# Reshaping a minibinder against a WXG100 family protein

The target, a WXG100 family type VII secretion target from Actinomycetes: MAFKGADTEQLRGLASKLNSESSTIKGIVSQLTSAVSSVNWQGPDATRFKEDWNSNHVKALNTVAEALSAAATAANKNASEQDSASG

The starting design, a 68-residue minibinder: MTMKEFEEKIEKIAEENEDNPKAFADKGLDLFYEFQRENDDDSSDKALPKLFSLIVKSIPKVIKKLLD

Here is the predicted structure of the unmutated complex.
Amino acid sequence: MAFKGADTEQLRGLASKLNSESSTIKGIVSQLTSAVSSVNWQGPDATRFKEDWNSNHVKALNTVAEALSAAATAANKNASEQDSASG
Amino acid sequence: MTMKEFEEKIEKIAEENEDNPKAFADKGLDLFYEFQRENDDDSSDKALPKLFSLIVKSIPKVIKKLLD
């Protein structure tokens, strides 16, 4: 009755959404990094926050974006394999 | 606006945009820049980290929902 997996159209739709979310995360990272670089905030707390953002948070968020893009590639590959099996 | 008002407004924006981190980031940064224009640089030491924390927290929630 209910599919445990997805059909090819659903897999390609998921891949599209995963790529879209990957791009969105990268855009948010760029936007927030610009805010960090332009903010008029100085001192040791500011330095620590900016360093933590530019090294730790940016890296973590980019890793998430890359994982979403990789998942999109896998979903498209699975859809192509199902088309071949059906055909 | 005061820091308390800023916190209340960004939490409301986060709630209203819980499924859309980009919209939250856009609106939250607009509010932050408004706050910064009205306050000196010392006010940024709480406002910017608070905003960033909420935006970053919204991303895993949307991803989990996407993957369900």

The site was a long, mostly hydrophobic stretch of the target's helices. It ran from K17, L18 and E21, past I25, I28, Q31 and L32, to the aromatic F49 and W53 and a loop spanning V39 to Q42. The binder's second helix lay against target I28, Q31, L32 and V39, while its third helix ran the length of the site.

All structures and binding outcomes here were computed rather than measured, and they may be mistaken. Each round made swaps in the best binder so far, called the reference, and was judged against it.

## Round 1: positions 48 and 67

Swapping L to Y at position 48 and L to K at position 67 gave a design predicted to bind far worse. Binder L48 had rested against target V39, W41 and F49, whereas binder L67 only grazed target L18. The variant could not be placed reliably, so crowding by the larger, more polar tyrosine was only a possible explanation.

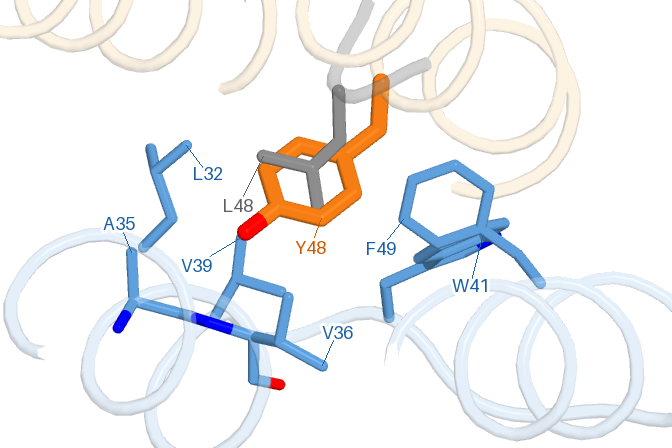
L to Y at position 48, with the old side chain gray, the new one orange, and target residues including V39, W41 and F49 blue. The close-ups each come from a single predicted structure, whose polar contacts are dashed; the text goes by what most predictions agree on, which may be fewer bonds.

## Round 2: positions 29 and 52

With L to F at position 29 and F to Y at position 52, the design was predicted to bind much worse. Both original side chains had met target L32, and binder F52 also touched target V36, F49 and W53. No dependable complex emerged. Extra bulk or a buried hydroxyl may have disturbed this hydrophobic center.

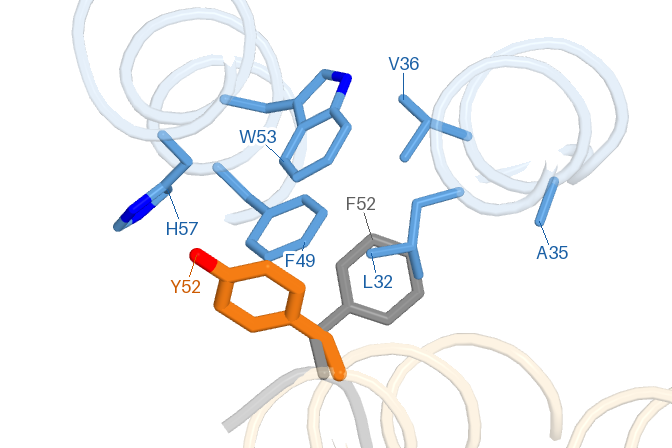
F to Y at position 52, near target L32, F49 and W53.

## Round 3: positions 45 and 52

The swaps D to M at position 45 and F to I at position 52 produced a design predicted to bind better, which became the reference. Binder D45 had touched only target W41, but methionine lay along the loop from V39 to Q42. A flexible, uncharged chain plausibly suited that surface better than a short carboxylate.

Binder I52 retained target L32, F49 and W53 while releasing V36. On the second helix, Y33 and Q36 gained hydrogen bonds to the target backbone at A35 and S38, although binder K22 lost its contacts. The gain could not be assigned to either swap alone.

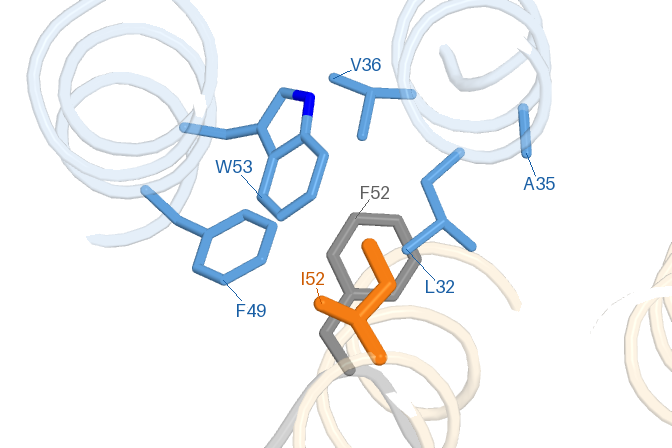
F to I at position 52, among target L32, V36, F49 and W53.

## Round 4: positions 32 and 56

A variant carrying F to W at position 32 and V to I at position 56 was predicted to bind far worse. Tryptophan met target V39 just as phenylalanine had, while position 56 shifted from target L61 to the more polar H57. Hydrogen bonds from binder Y33 to target A35 and from binder D41 to target N40 disappeared, suggesting that the added bulk had displaced the helices.

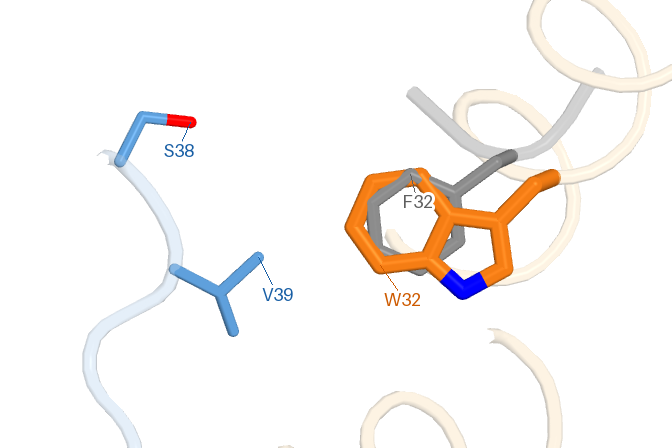
F to W at position 32, beside target S38 and V39.

## Round 5: positions 25 and 56

After A to Y at position 25 and V to M at position 56, the binder was predicted to bind much worse. Tyrosine reached target T24 as well as I28, and methionine kept valine's contact with target L61. However, binder D26 lost its hydrogen bond to target Q31. A large ring in place of alanine may have wedged the second helix away.

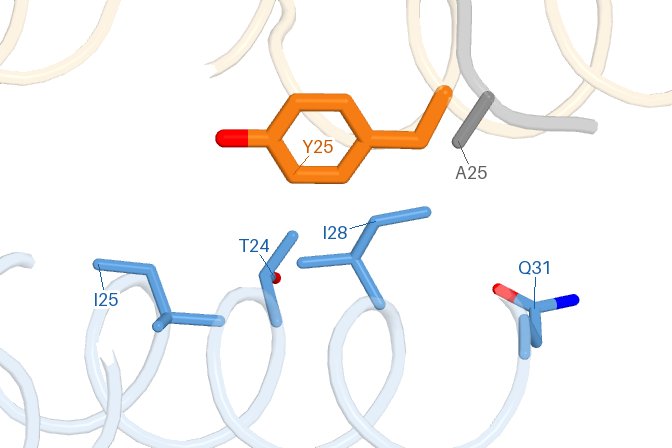
A to Y at position 25, near target T24, I28 and Q31.

## Round 6: positions 21 and 59

This round combined P to S at position 21 with I to V at position 59, and the result was predicted to bind far worse. Serine, like proline, only brushed the target. Valine kept target I25 and added L61, but hydrogen bonds to target A35, S38 and N40 were lost. The local contacts did not explain those distant losses.

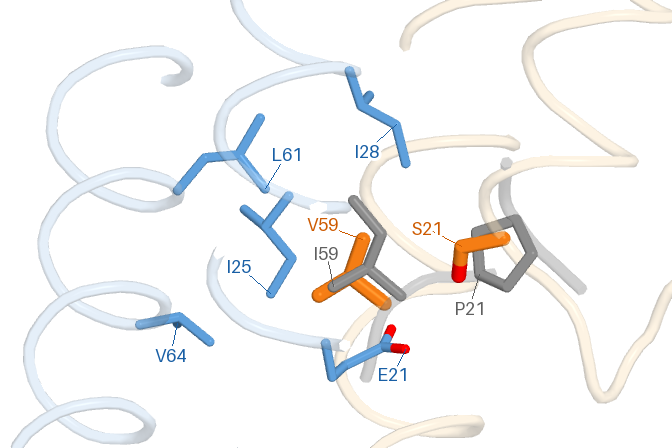
I to V at position 59 and P to S at position 21, with target E21, I25, I28 and L61.

## Round 7: positions 9 and 42

With K to R at position 9 and D to K at position 42, the design was predicted to bind about as well as the reference. Neither position engaged the target consistently before or after, which probably explained why even a charge reversal mattered little. The swaps were not kept.

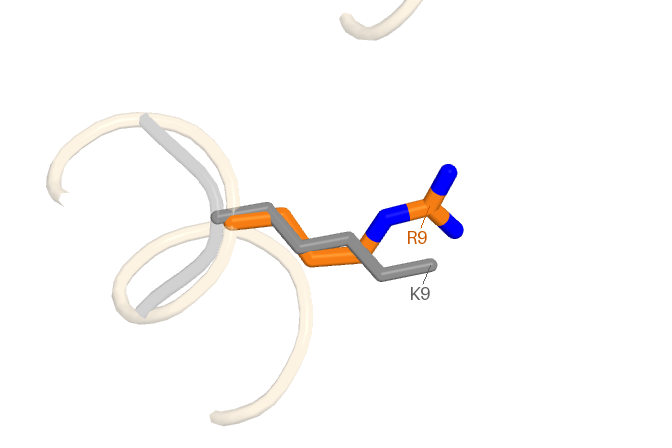
K to R at position 9, with no target residue near enough to draw.

## Round 8: positions 52 and 66

Swapping I to V at position 52 and L to A at position 66 left a design predicted to bind far worse. Valine no longer reached target F49. Binder L66 had lain against target K17, L18 and E21, whereas alanine only skimmed K17 and E21. Both swaps removed carbon, probably leaving hydrophobic surface uncovered.

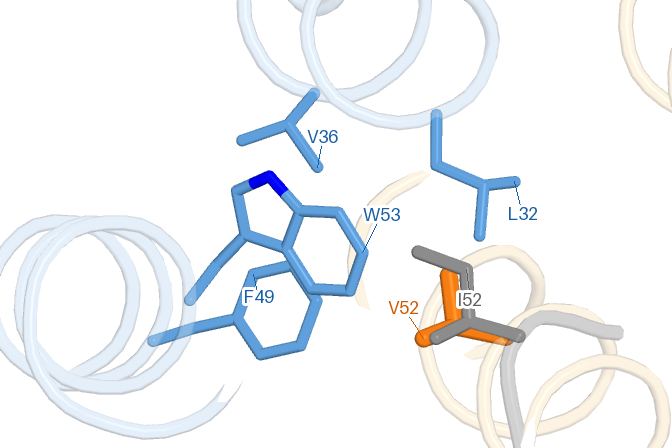
I to V at position 52, with target L32, F49 and W53.

## Round 9: positions 44 and 45

The design with S to D at position 44 and M to V at position 45 was predicted to bind much worse. Position 44 let go of target V39, and valine retained only target W41 from methionine's spread along the loop. This suggested that position 45 needed reach as well as hydrophobicity, although the new neighboring charge may have contributed.

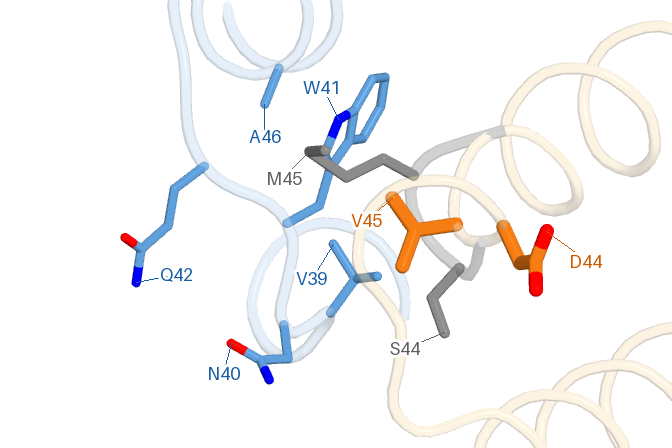
M to V at position 45 and S to D at position 44, by target V39, N40, W41 and Q42.

## Round 10: positions 55 and 68

Next came I to R at position 55 and D to I at position 68, and the variant was predicted to bind far worse. Binder I55 had covered target L32, while binder D68 had no lasting contact. The new complex was too uncertain to interpret, but a charge facing leucine seemed the likelier problem.

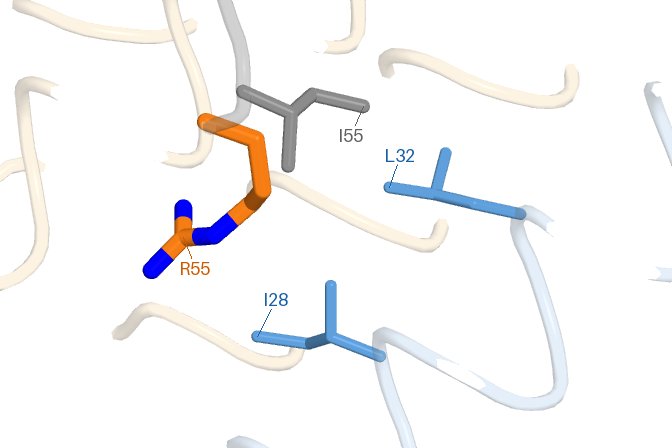
I to R at position 55, near target I28 and L32.

## Round 11: positions 21 and 29

Combining P to S at position 21 with L to I at position 29 gave a design predicted to bind better, and both swaps entered the reference. Where proline had grazed target I28, serine formed a hydrogen bond to target E21. Isoleucine kept leucine's contacts with target Q31 and L32, and binder F32 gained target A35.

The same serine had made no such bond in round 6, so its value apparently depended on context. Isoleucine, which branches closer to the backbone than leucine, may have reseated the second helix.

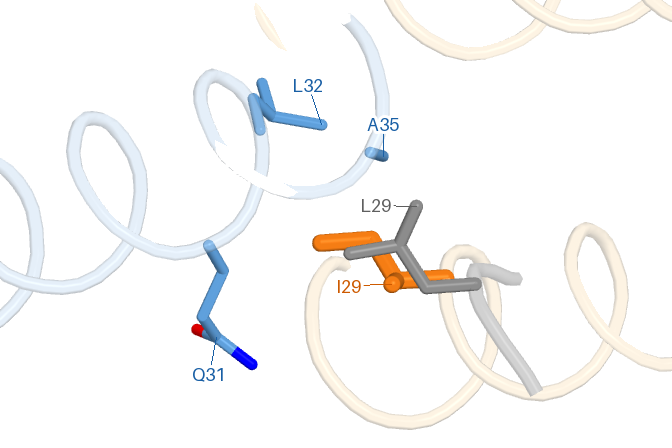
L to I at position 29, against target Q31, L32 and A35.

## Round 12: positions 41 and 49

With D to G at position 41 and P to A at position 49, the binder was predicted to bind worse. Glycine gave up aspartate's hydrogen bond to target N40, and alanine kept target F49 but lost W41. Binder M45 also left target N40 and Q42. New contacts elsewhere apparently did not offset this looser hold on the loop.

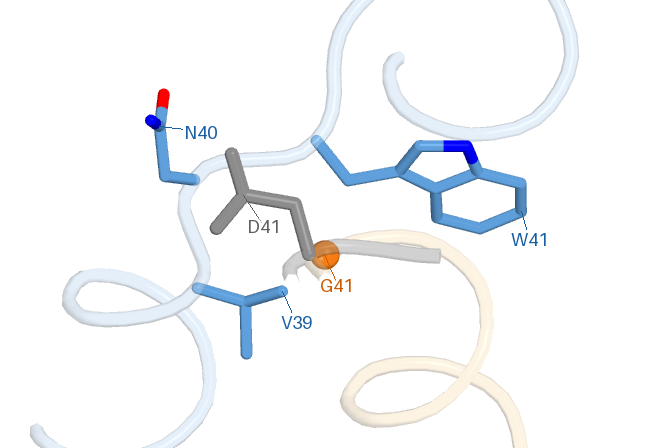
D to G at position 41, beside target V39, N40 and W41.

## Round 13: positions 48 and 62

The swaps L to F at position 48 and V to W at position 62 yielded a variant predicted to bind far worse. Phenylalanine added target F49 to leucine's partners, A35, V36 and W41. Tryptophan covered target E21 and I25, where valine had hardly reached. Yet binder Y33 and Q36 lost their hydrogen bonds to the target backbone, so the rings may have propped the interface open.

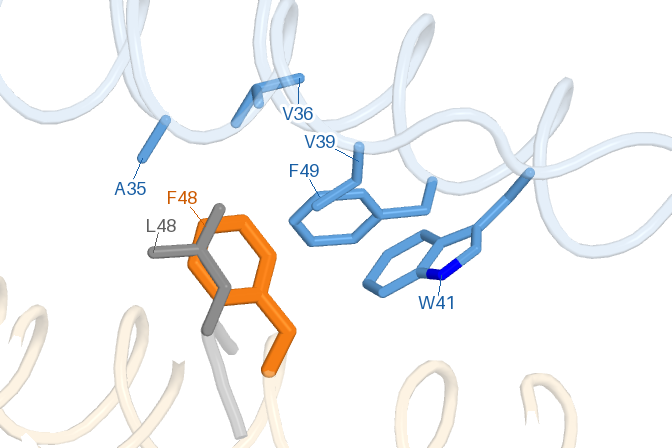
L to F at position 48, among target A35, V36, W41 and F49.

## Round 14: positions 48 and 52

A design bearing L to M at position 48 and I to L at position 52 was predicted to bind much worse. Methionine added target F49, and leucine kept isoleucine's partners. Meanwhile, binder D41 lost its hydrogen bond and binder M45 slipped off target N40 and Q42. Even modest changes of shape in the center seemed to carry through to the loop.

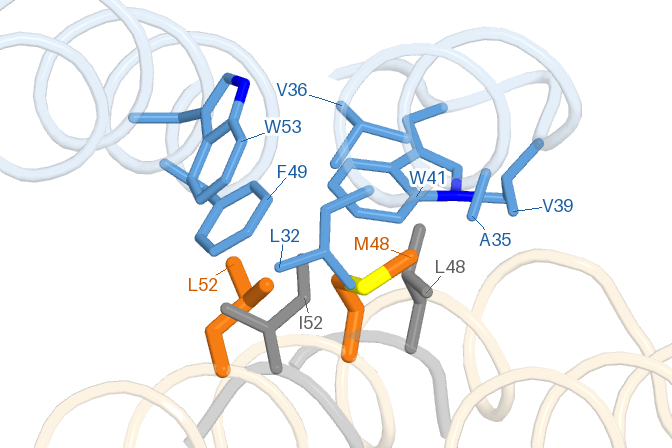
L to M at position 48 and I to L at position 52, with target L32, W41, F49 and W53.

## Round 15: positions 59 and 67

After I to A at position 59 and L to Q at position 67, the variant was predicted to bind far worse. Alanine scarcely reached target I25, which isoleucine had covered, and glutamine lost leucine's faint contact with target L14 and L18. Hydrogen bonds to target E21 and N40 also vanished, perhaps because the third helix had lost hydrophobic support.

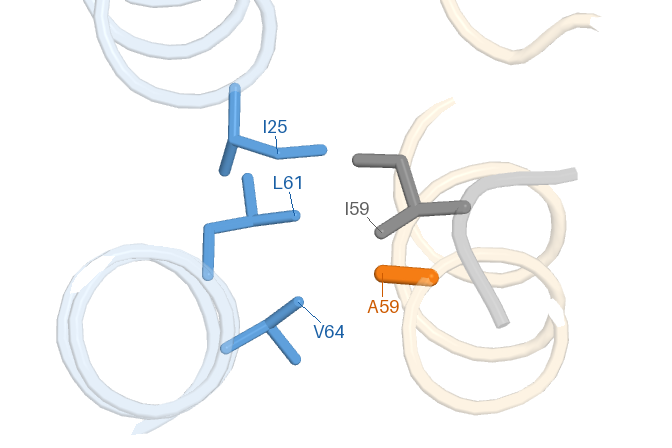
I to A at position 59, near target I25, L61 and V64.

## Round 16: positions 29 and 48

Pairing I to V at position 29 with L to I at position 48 gave a design predicted to bind far worse. Binder I29 had met target Q31 and L32, and binder L48 had met target A35, V36 and W41. No trustworthy arrangement was found for the variant. Both swaps preserved hydrophobicity, which pointed to length or branching as the cause.

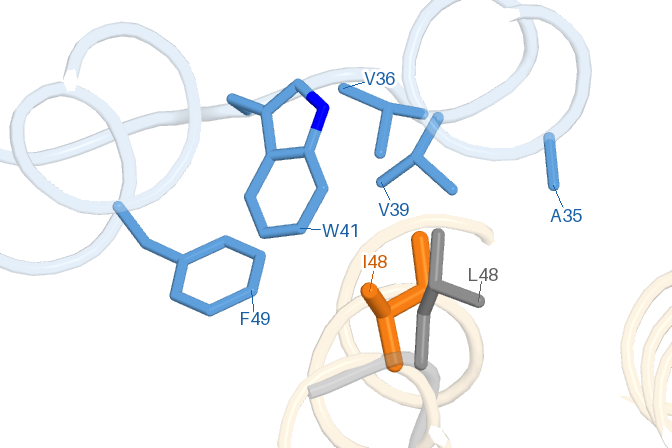
L to I at position 48, laid onto the earlier design's pose, with target A35, V36 and W41.

## Round 17: positions 59 and 66

With I to L at position 59 and L to G at position 66, the design was predicted to bind much worse. Position 59 loosened against target I25, and position 66 traded its hold on target K17 and E21 for glancing contacts. Glycine lacks a side chain and tends to destabilize helices, so the binder's end may also have frayed.

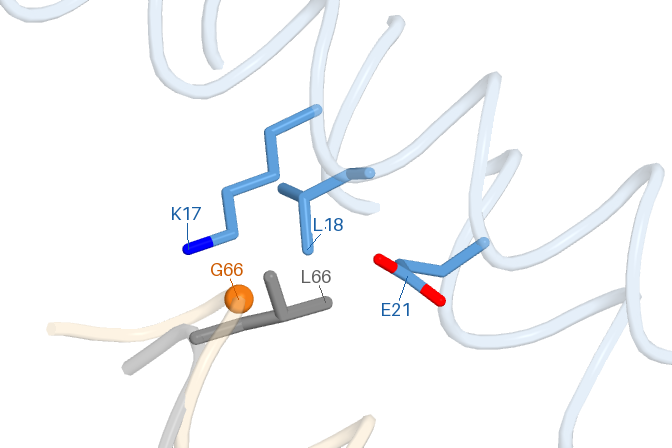
L to G at position 66, beside target K17, L18 and E21.

## Round 18: positions 29 and 66

Swapping I to Q at position 29 and L to A at position 66 produced a variant predicted to bind far worse. Glutamine formed hydrogen bonds to target Q31 but abandoned L32, and alanine made only light contact around target K17 and E21. The new polar bonds apparently could not repay the lost hydrophobic packing.

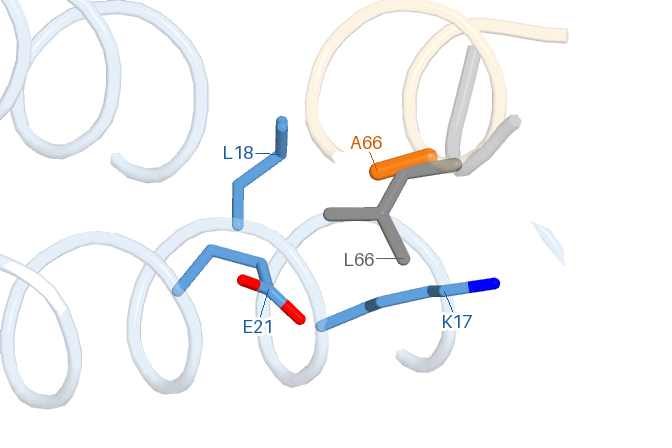
L to A at position 66, near target K17, L18 and E21.

## Round 19: positions 25 and 66

The design with A to L at position 25 and L to E at position 66 was predicted to bind far worse. Its placement was too uncertain for new contacts to be read. Leucine may have crowded target I28, where alanine had fitted, and glutamate may have been repelled by target E21, against which binder L66 had rested.

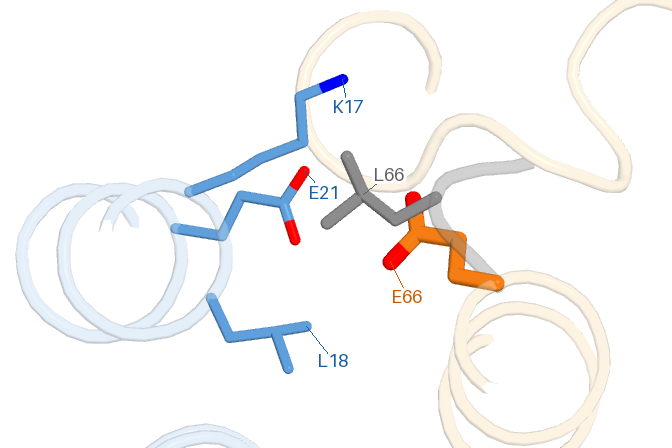
L to E at position 66, with target K17, L18 and E21.

## What this target wants from a binder

The best design came from round 11 and was predicted to bind far better than the start, with a confidently modelled interface. It carried P to S at position 21, L to I at position 29, D to M at position 45 and F to I at position 52.

Its sequence: MTMKEFEEKIEKIAEENEDNSKAFADKGIDLFYEFQRENDDDSSMKALPKLISLIVKSIPKVIKKLLD

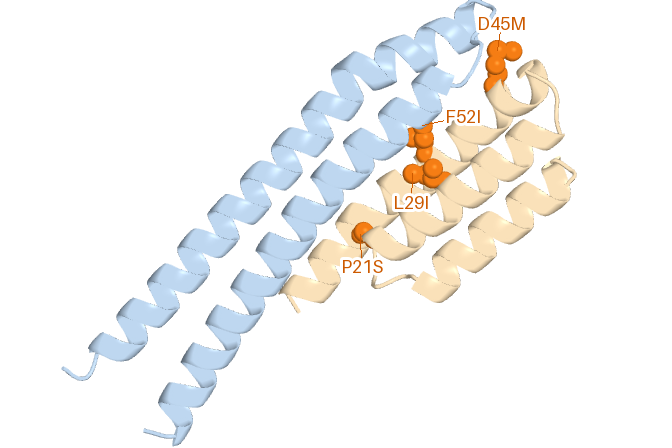
The final complex, with the target pale blue, the binder pale orange and the side chains that differ from the start as orange spheres.

Because swaps came in pairs, preferences at single positions remained inferences. The predictions favored a closely fitted aliphatic center: binder I29, I52 and I55 around target L32, with I52 also meeting target F49 and W53, and binder L48 against target A35, V36 and W41. Farther along, they favored substantial hydrophobic side chains, with binder I59 on target I25, binder I63 on target L68, and binder L66 against target K17 and E21. A small alanine suited position 25, opposite target I28.

At the target's loop, the predictions favored a long, flexible methionine at position 45, supported by binder F32 and P49. Around the edges, they favored hydrogen bonds from binder S21, D26, Y33, Q36 and D41 to target E21, Q31, A35, S38 and N40, respectively.

The predictions argued against added bulk at positions 25 and 48, shorter side chains at 45, 59 and 66, and polar groups facing target L32. Even exchanges between leucine and isoleucine called for care, and extra local contacts were no advantage when the hydrogen bonds in and beside the target's loop were lost.